A proline set within a helix, its ring exposed between charged and polar neighbours, marked the site on the target, an SDR family NAD(P)-dependent oxidoreductase from Klebsiella pneumoniae. The binder was a nanobody. All structures were modelled, so every effect on binding should be read as a prediction rather than a measurement.

Target sequence: MARVVVITGGGTGIGAACPRLMRAAGDRVFITGRREAPLQAVADETGATALVGDAADGEVWRQRLLPAILDQTGGIDVLICSAGGQSAKADRRE

Starting nanobody: EVQLQASGGGLVQPGGSLRLSCAASGITVSSYIMSWYRQAPGKQREVVATINRKGELFYQDSVEGRFTISRDMAKNTVYLQMNSLKPEDTAVYFCNALTTVGGFREYWGQGTQVTVSS

Modelled complex:
Amino acid sequence: MARVVVITGGGTGIGAACPRLMRAAGDRVFITGRREAPLQAVADETGATALVGDAADGEVWRQRLLPAILDQTGGIDVLICSAGGQSAKADRRE
Amino acid sequence: EVQLQASGGGLVQPGGSLRLSCAASGITVSSYIMSWYRQAPGKQREVVATINRKGELFYQDSVEGRFTISRDMAKNTVYLQMNSLKPEDTAVYFCNALTTVGGFREYWGQGTQVTVSS
């Protein structure tokens, strides 16, 4: 069963390397960010799914991003926040 | 061409109700994540209610319990039933269709004005 991975800020801080490796491992990967063009470029390169929106905005997260993720999956296994450069494997929430 | 036609806005007193309609053409509402957004004067547009393709419902905290999003597949229309309206619900309301299938695509309807005032 493929893991469901969400990378916030995936079109900026982390770039394509993390989504690429996770997609190659068979993970279902979503990347989020405020700017569509950089986000879509990473999605096109890696096979990740782009969701345009600012995950730091709690209403955007709860009302726009999460509904789109749950639309295609049963939940989130790994949540990677790109702020501060510390991707924590312990972030497995919303 | 995709068109989302929002209607049903108007002037209503506090405590009143309105039902907004979003008639879609060029897409099937069940194949998209459908949302209502609103924008009050001088404020940023914000998502109010969403129904995803599975039929799961999501609401902004300030409207939960008062607003209900629904869809009618036969009419290809999404609704927002707004009950117990408050002055702070005054805004232009917009219908939104979103898909990630085959790449990210998003469509916006023109707004319908809702004014809650005594």
């Amino acid at each position: 069963m493929a893991r469901v991975v969400v990378i916030t800020g995936g079109g900026t801080g982390i770039g394509a390397a993390c989504p690429r490796l996770m997609r190659a491992a068979g993970d279902r990967v979503f990347i989020t960010g405020r700017r569509e063009a950089p986000l879509q470029a990473v999605a096109d390169e890696t096979g990740a799914t782009a969701l345009v929106g600012d995950a730091a905005d709690g209403e955007v997260w709860r009302q726009r991003l999460l509904p789109a993720i749950l639309d295609q999956t049963g939940g989130i296994d790994v949540l990677i926040c790109s702020a501060g450069g510390q991707s924590a494997k312990a972030d497995r929430r919303e | 061409e995709v068109q989302l036609q929002a209607s049903g806005g108007g002037l209503v007193q506090p405590g009143g109700s309105l039902r907004l309609s979003c008639a879609a053409s060029g897409i099937t509402v069940s194949s998209y994540i459908m949302s209502w957004y609103r924008q009050a004067p001088g404020k940023q547009r914000e998502v109010v209610a969403t129904i995803n393709r599975k039929g799961e419902l999501f609401y902004q905290d300030s409207v939960e319990g008062r607003f209900t999003i629904s869809r009618d597949m036969a009419k290809n229309t999404v609704y927002l039933q707004m009950n117990s309206l408050k002055p702070e619900d005054t805004a232009v309301y917009f219908c939104n269709a979103l898909t990630t299938v085959g790449g990210f695509r998003e469509y916006w309807g023109q707004g319908t004005q809702v004014t809650v005032s005594s």

Numbering ran sequentially along each chain, without an antibody scheme. At the start, the nanobody's CDR2 loop lay along the target's Gln63, Pro67, Leu70 and Asp71. CDR1 touched the target's Ala68 and Asp71, while CDR3 reached its Arg64 and a patch around its Leu51 and Val52. This nanobody was the first working design.

The mutant Arg53→His/Tyr59→Phe underperformed badly in silico. In CDR2, Arg53 had formed a salt bridge with the target's Asp71, and the backbone of Tyr59 had hydrogen-bonded to the target's Gln63. The mutant could not be placed reliably on the target, and neither mutation could be blamed alone.

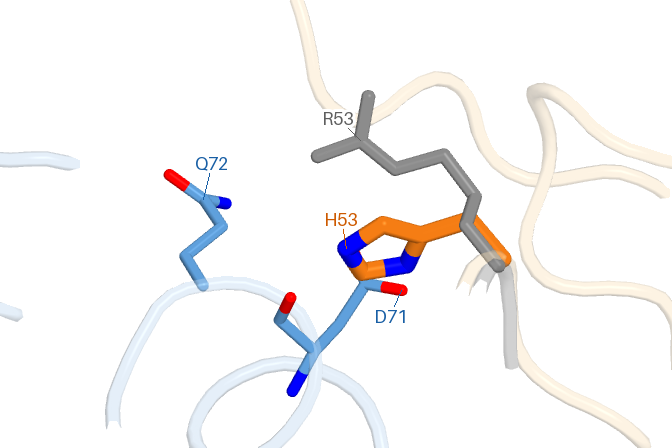
Arg53→His overlaid on the earlier pose near target Asp71 and Gln72, with the old side chain gray, the new one orange and target residues blue. These views use one predicted model apiece and draw its polar contacts as dashes; some don't hold up in repeat predictions, and the text doesn't count them.

Glu56→Met, in CDR2, was predicted to strengthen binding greatly. Glutamate had only grazed the target's Leu70 and Asp71, whereas methionine rested against that leucine. A flexible nonpolar chain probably suited this spot better than a negative charge near an aspartate. In CDR3, Leu98 and Phe104 also gained contacts with the target's Arg64 and Leu51, respectively. This mutant became the working design.

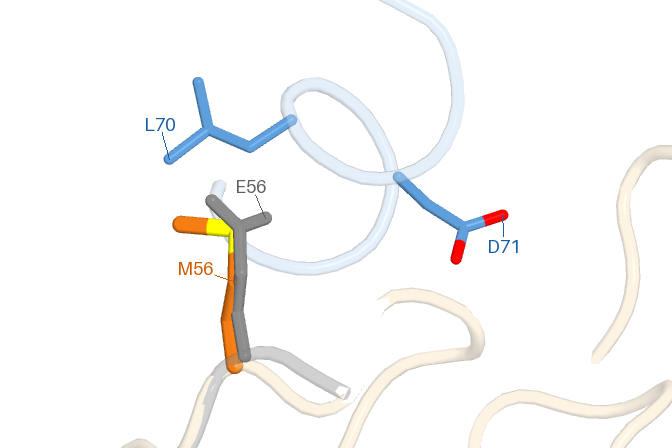
Glu56→Met beside target Leu70 and Asp71.

Tyr59→Ile/Glu106→Gln gave a much poorer predicted binder. Binder position 59 kept its backbone bond to the target's Gln63, but in CDR3 the salt bridge from position 106 to the target's Arg64 became a hydrogen bond. The binder's Thr100 and Phe104 also lost some packing. Losing the charge pair was a plausible cause, though the two mutations were not separated.

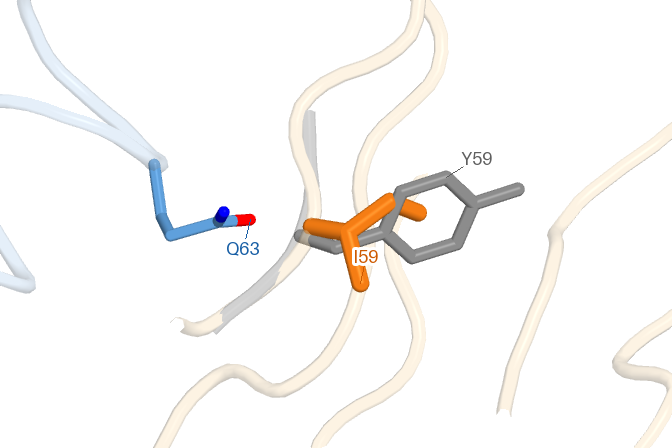
Tyr59→Ile with target Gln63.

Glu106→Asp was predicted to weaken binding. The salt bridge to the target's Arg64 survived, but the binder's Thr100 lost contact with the target's Thr49 and Leu51. Aspartate is one methylene shorter than glutamate, so keeping the charge pair may have pulled CDR3 out of position.

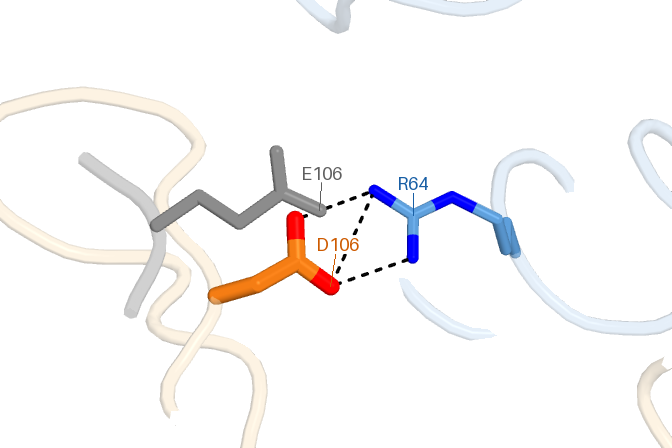
Glu106→Asp opposite target Arg64.

Ile33→Leu, in CDR1, was predicted to be harmless but brought no clear gain, and the working design stayed as it was. Isoleucine had touched the target's Ala68 and Asp71, while leucine lay against its Pro67 and Ala68. Small gains in CDR2 may have been offset by the binder's Phe58 leaving the target's Leu70.

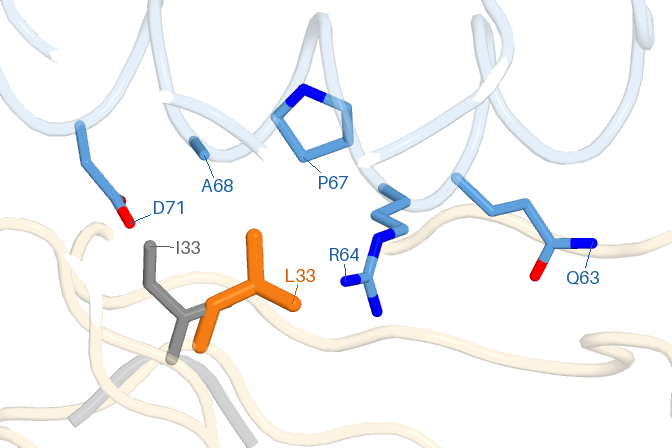
Ile33→Leu near target Pro67, Ala68 and Asp71.

Thr50→Leu was predicted to be very harmful. This CDR2 threonine had hydrogen-bonded to the backbone of the target's Gln63 and sat against its Pro67. No dependable complex emerged with leucine, which lacks the hydroxyl and was probably too bulky so close to the helix.

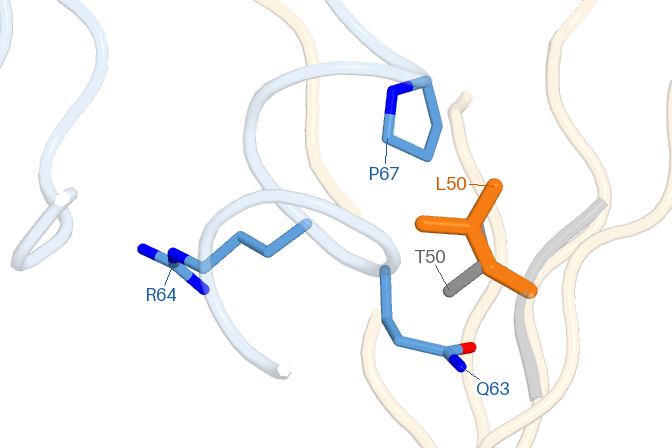
Thr50→Leu superimposed on the earlier pose, with target Gln63, Arg64 and Pro67.

With Met56→Val/Glu106→Gln, the nanobody was a far poorer predicted binder. Methionine had covered the target's Leu70 and glutamate had paired with its Arg64, but the mutant's placement was too uncertain to assign contacts. Shorter reach at one position, lost charge at the other, or both could have been responsible.

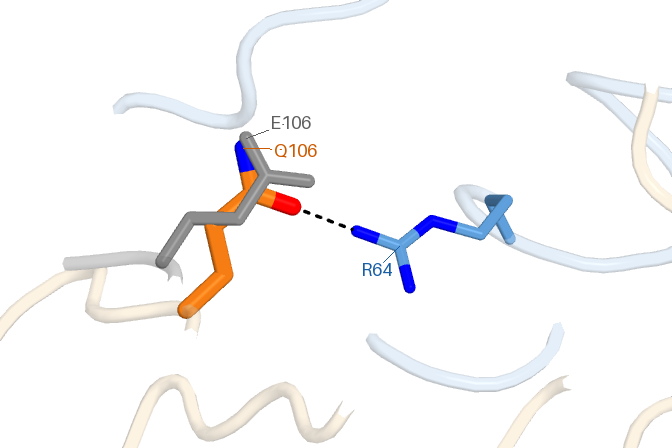
Glu106→Gln beside target Arg64.

Arg53→Ala left predicted binding about unchanged and was not adopted. The salt bridge and packing with the target's Asp71 disappeared, while the backbone hydrogen bond to it remained, and the binder's Thr50 gained bonds to the target's Gln63. The arginine side chain thus seemed dispensable, however attractive its salt bridge had looked.

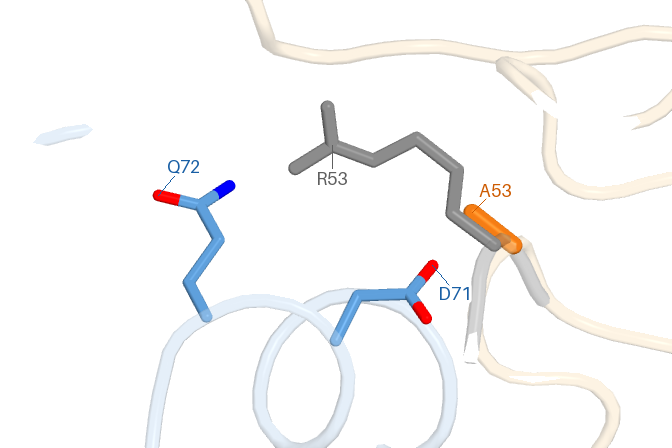
Arg53→Ala next to target Asp71 and Gln72.

Ile33→Leu/Arg53→Ala outperformed the working design in silico and replaced it, with Met56 retained. The leucine met the target's Pro67 and Ala68, and the alanine kept the backbone bond to its Asp71. The binder's Thr50 traded contact with the target's Pro67 for closer engagement of its Gln63. Each mutation had been neutral alone, so the benefit belonged to the pair, although the contacts did not clearly show why.

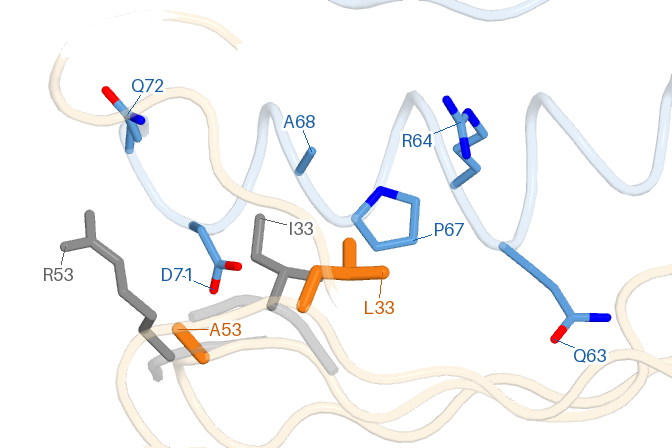
Ile33→Leu/Arg53→Ala along target Gln63, Pro67, Ala68 and Asp71.

Phe58→Trp, in CDR2, was predicted to weaken binding sharply. The phenyl ring had lain against the target's Gln63 and Pro67, and the mutant had no trustworthy bound arrangement. The larger indole may not have fitted the same space.

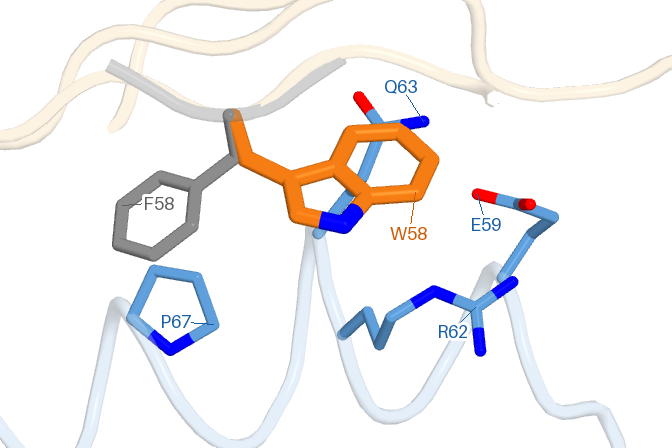
Phe58→Trp placed on the earlier pose, with target Glu59, Arg62, Gln63 and Pro67.

Thr100→Met performed about level with the working design in silico and was not kept. In that design, this CDR3 threonine touched only the target's Thr49, whereas methionine also reached its Phe30, Leu51, Ala68 and Gln72. The broader contact brought no evident benefit, perhaps because ordering a flexible side chain carries a cost.

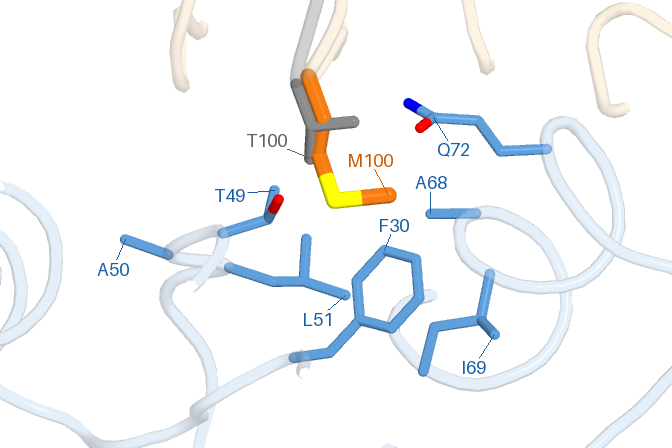
Thr100→Met among target Phe30, Thr49, Leu51, Ala68 and Gln72.

Thr100→Asp was predicted to be harmful. Aspartate kept the contact with the target's Thr49 and added its Leu51, so lost packing was no explanation. More likely, a partly nonpolar patch that accepted threonine or methionine disfavored a charge shielded from water.

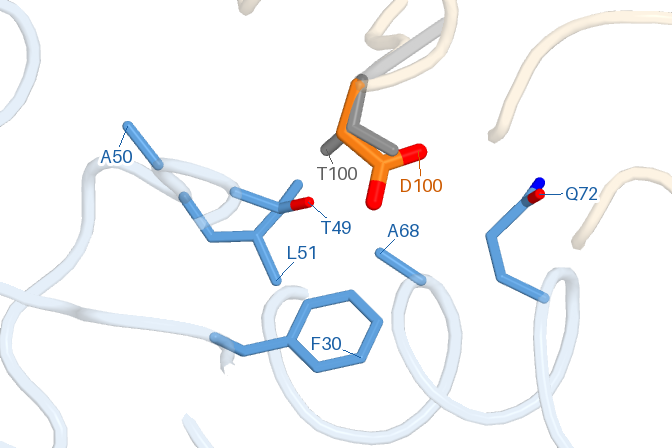
Thr100→Asp near target Phe30, Thr49 and Leu51.

Leu33→Phe/Asn52→Leu underperformed by a wide margin in silico. Phenylalanine kept the contacts with the target's Pro67 and Ala68 and added its Asp71. In CDR2, however, replacing Asn52 removed hydrogen bonds to the target's Pro67 backbone and Asp71, and the binder's Val47, Ala49 and Thr50 lost bonds to the target's Gln63. Damage to this polar network was a likely cause, with either mutation possibly contributing.

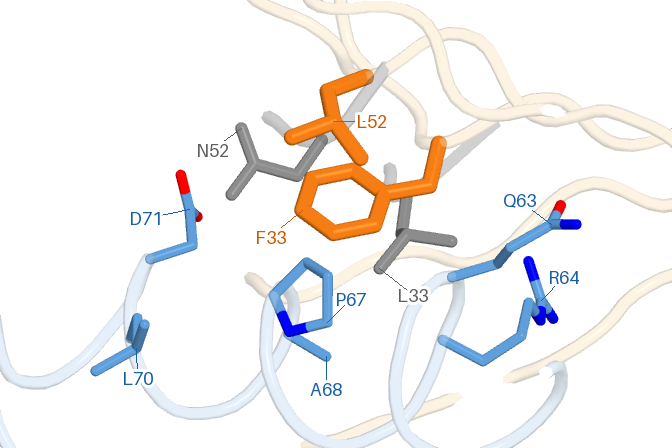
Leu33→Phe/Asn52→Leu facing target Gln63, Pro67, Ala68 and Asp71.

Ala53→Ser made a poorer predicted binder. Serine preserved the backbone bond to the target's Asp71 and added a side-chain hydrogen bond to it. The contacts did not explain the decline, a reminder that an extra hydrogen bond need not be a net gain.

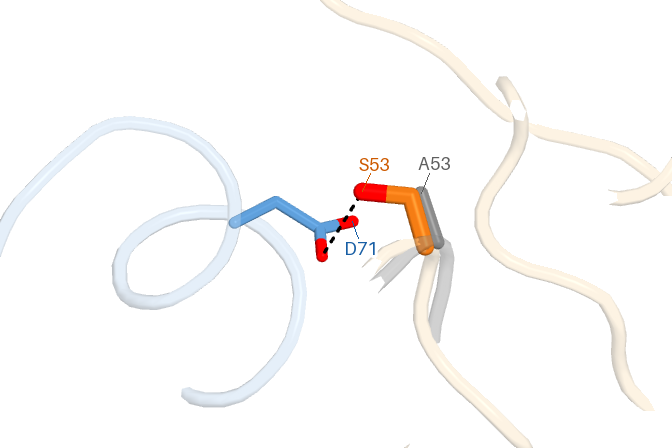
Ala53→Ser with target Asp71.

Phe58→Asn/Glu106→Ile was predicted to be severely harmful. It removed both the ring that had covered the target's Gln63 and Pro67 and the charge that had paired with its Arg64. No reliable complex was obtained, and the two losses could not be weighed separately.

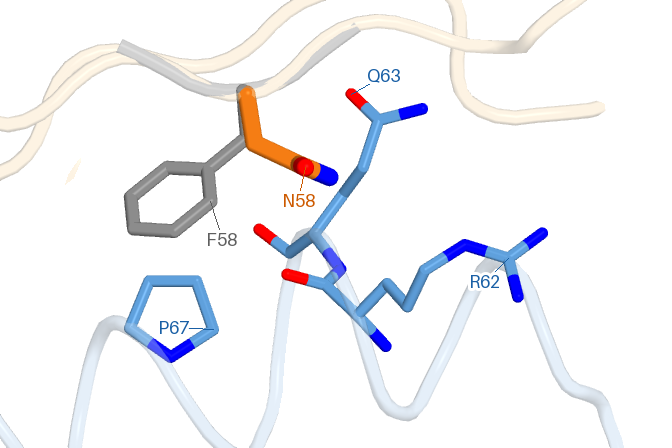
Phe58→Asn overlaid on the earlier pose by target Arg62, Gln63 and Pro67.

Phe104→Val, in CDR3, underperformed in silico. Phenylalanine had spanned the target's Glu36, Ala50, Leu51 and Val52, while valine merely brushed its Thr49 and Ala50. A nonpolar side chain apparently needed enough reach to cover this patch.

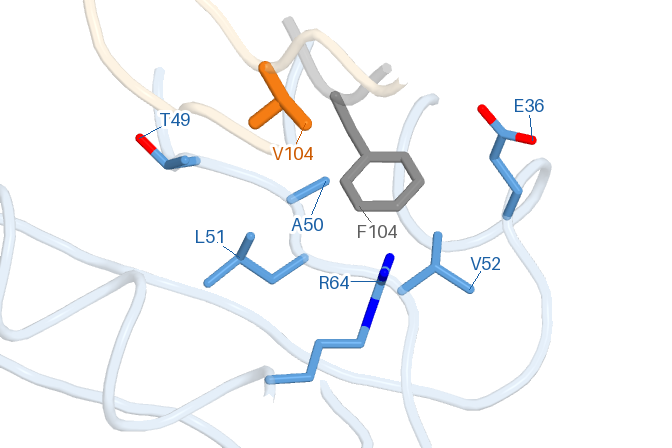
Phe104→Val near target Glu36, Thr49, Ala50, Leu51 and Val52.

Leu33→Thr/Phe104→Glu was predicted to weaken binding greatly. The leucine had rested on the target's Pro67 and Ala68 and the phenylalanine on the patch around its Leu51, but the mutant could not be positioned with confidence. Lost nonpolar contact at either position, or repulsion from the target's Glu36, may have contributed.

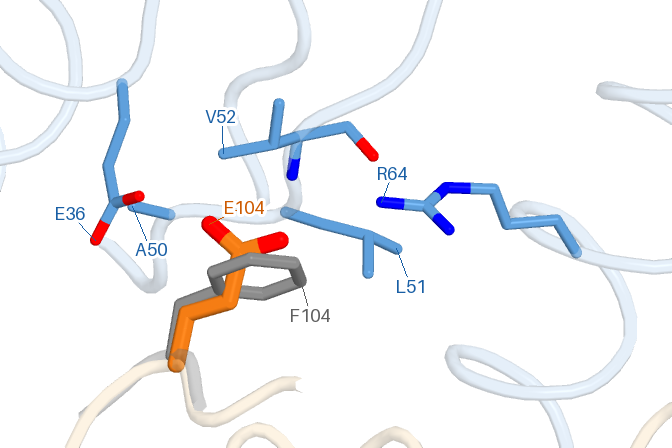
Phe104→Glu set on the earlier pose, with target Glu36, Ala50, Leu51 and Val52.

The best design overall carried Ile33→Leu/Arg53→Ala/Glu56→Met. It was a far better predicted binder than the starting nanobody, and its interface was modelled with confidence.

Final nanobody: EVQLQASGGGLVQPGGSLRLSCAASGITVSSYLMSWYRQAPGKQREVVATINAKGMLFYQDSVEGRFTISRDMAKNTVYLQMNSLKPEDTAVYFCNALTTVGGFREYWGQGTQVTVSS

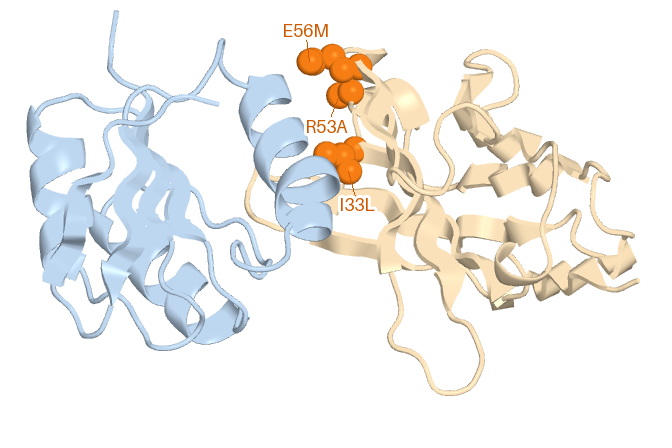
The final complex, with the target pale blue, the binder pale orange and the side chains from Ile33→Leu/Arg53→Ala/Glu56→Met as orange spheres.

The predictions favored a binder that hydrogen-bonded along the target's helical stretch from Gln63 to Asp71, using compact polar side chains at binder positions 50 and 52 together with nearby backbone groups. Around these they favored fitted nonpolar residues: Met56 on the target's Leu70, Phe58 on its Gln63 and Pro67, and Leu33 on its Pro67 and Ala68 when paired with alanine at binder position 53. In CDR3 they favored a broad ring at 104 and glutamate at 106 to reach the target's Arg64, while position 100 accepted threonine or methionine.

The single mutations argued against extra bulk at binder positions 50 and 58, serine at 53, negative charge at 100, and shorter side chains at 104 and 106. Added contacts alone were a poor guide to predicted binding.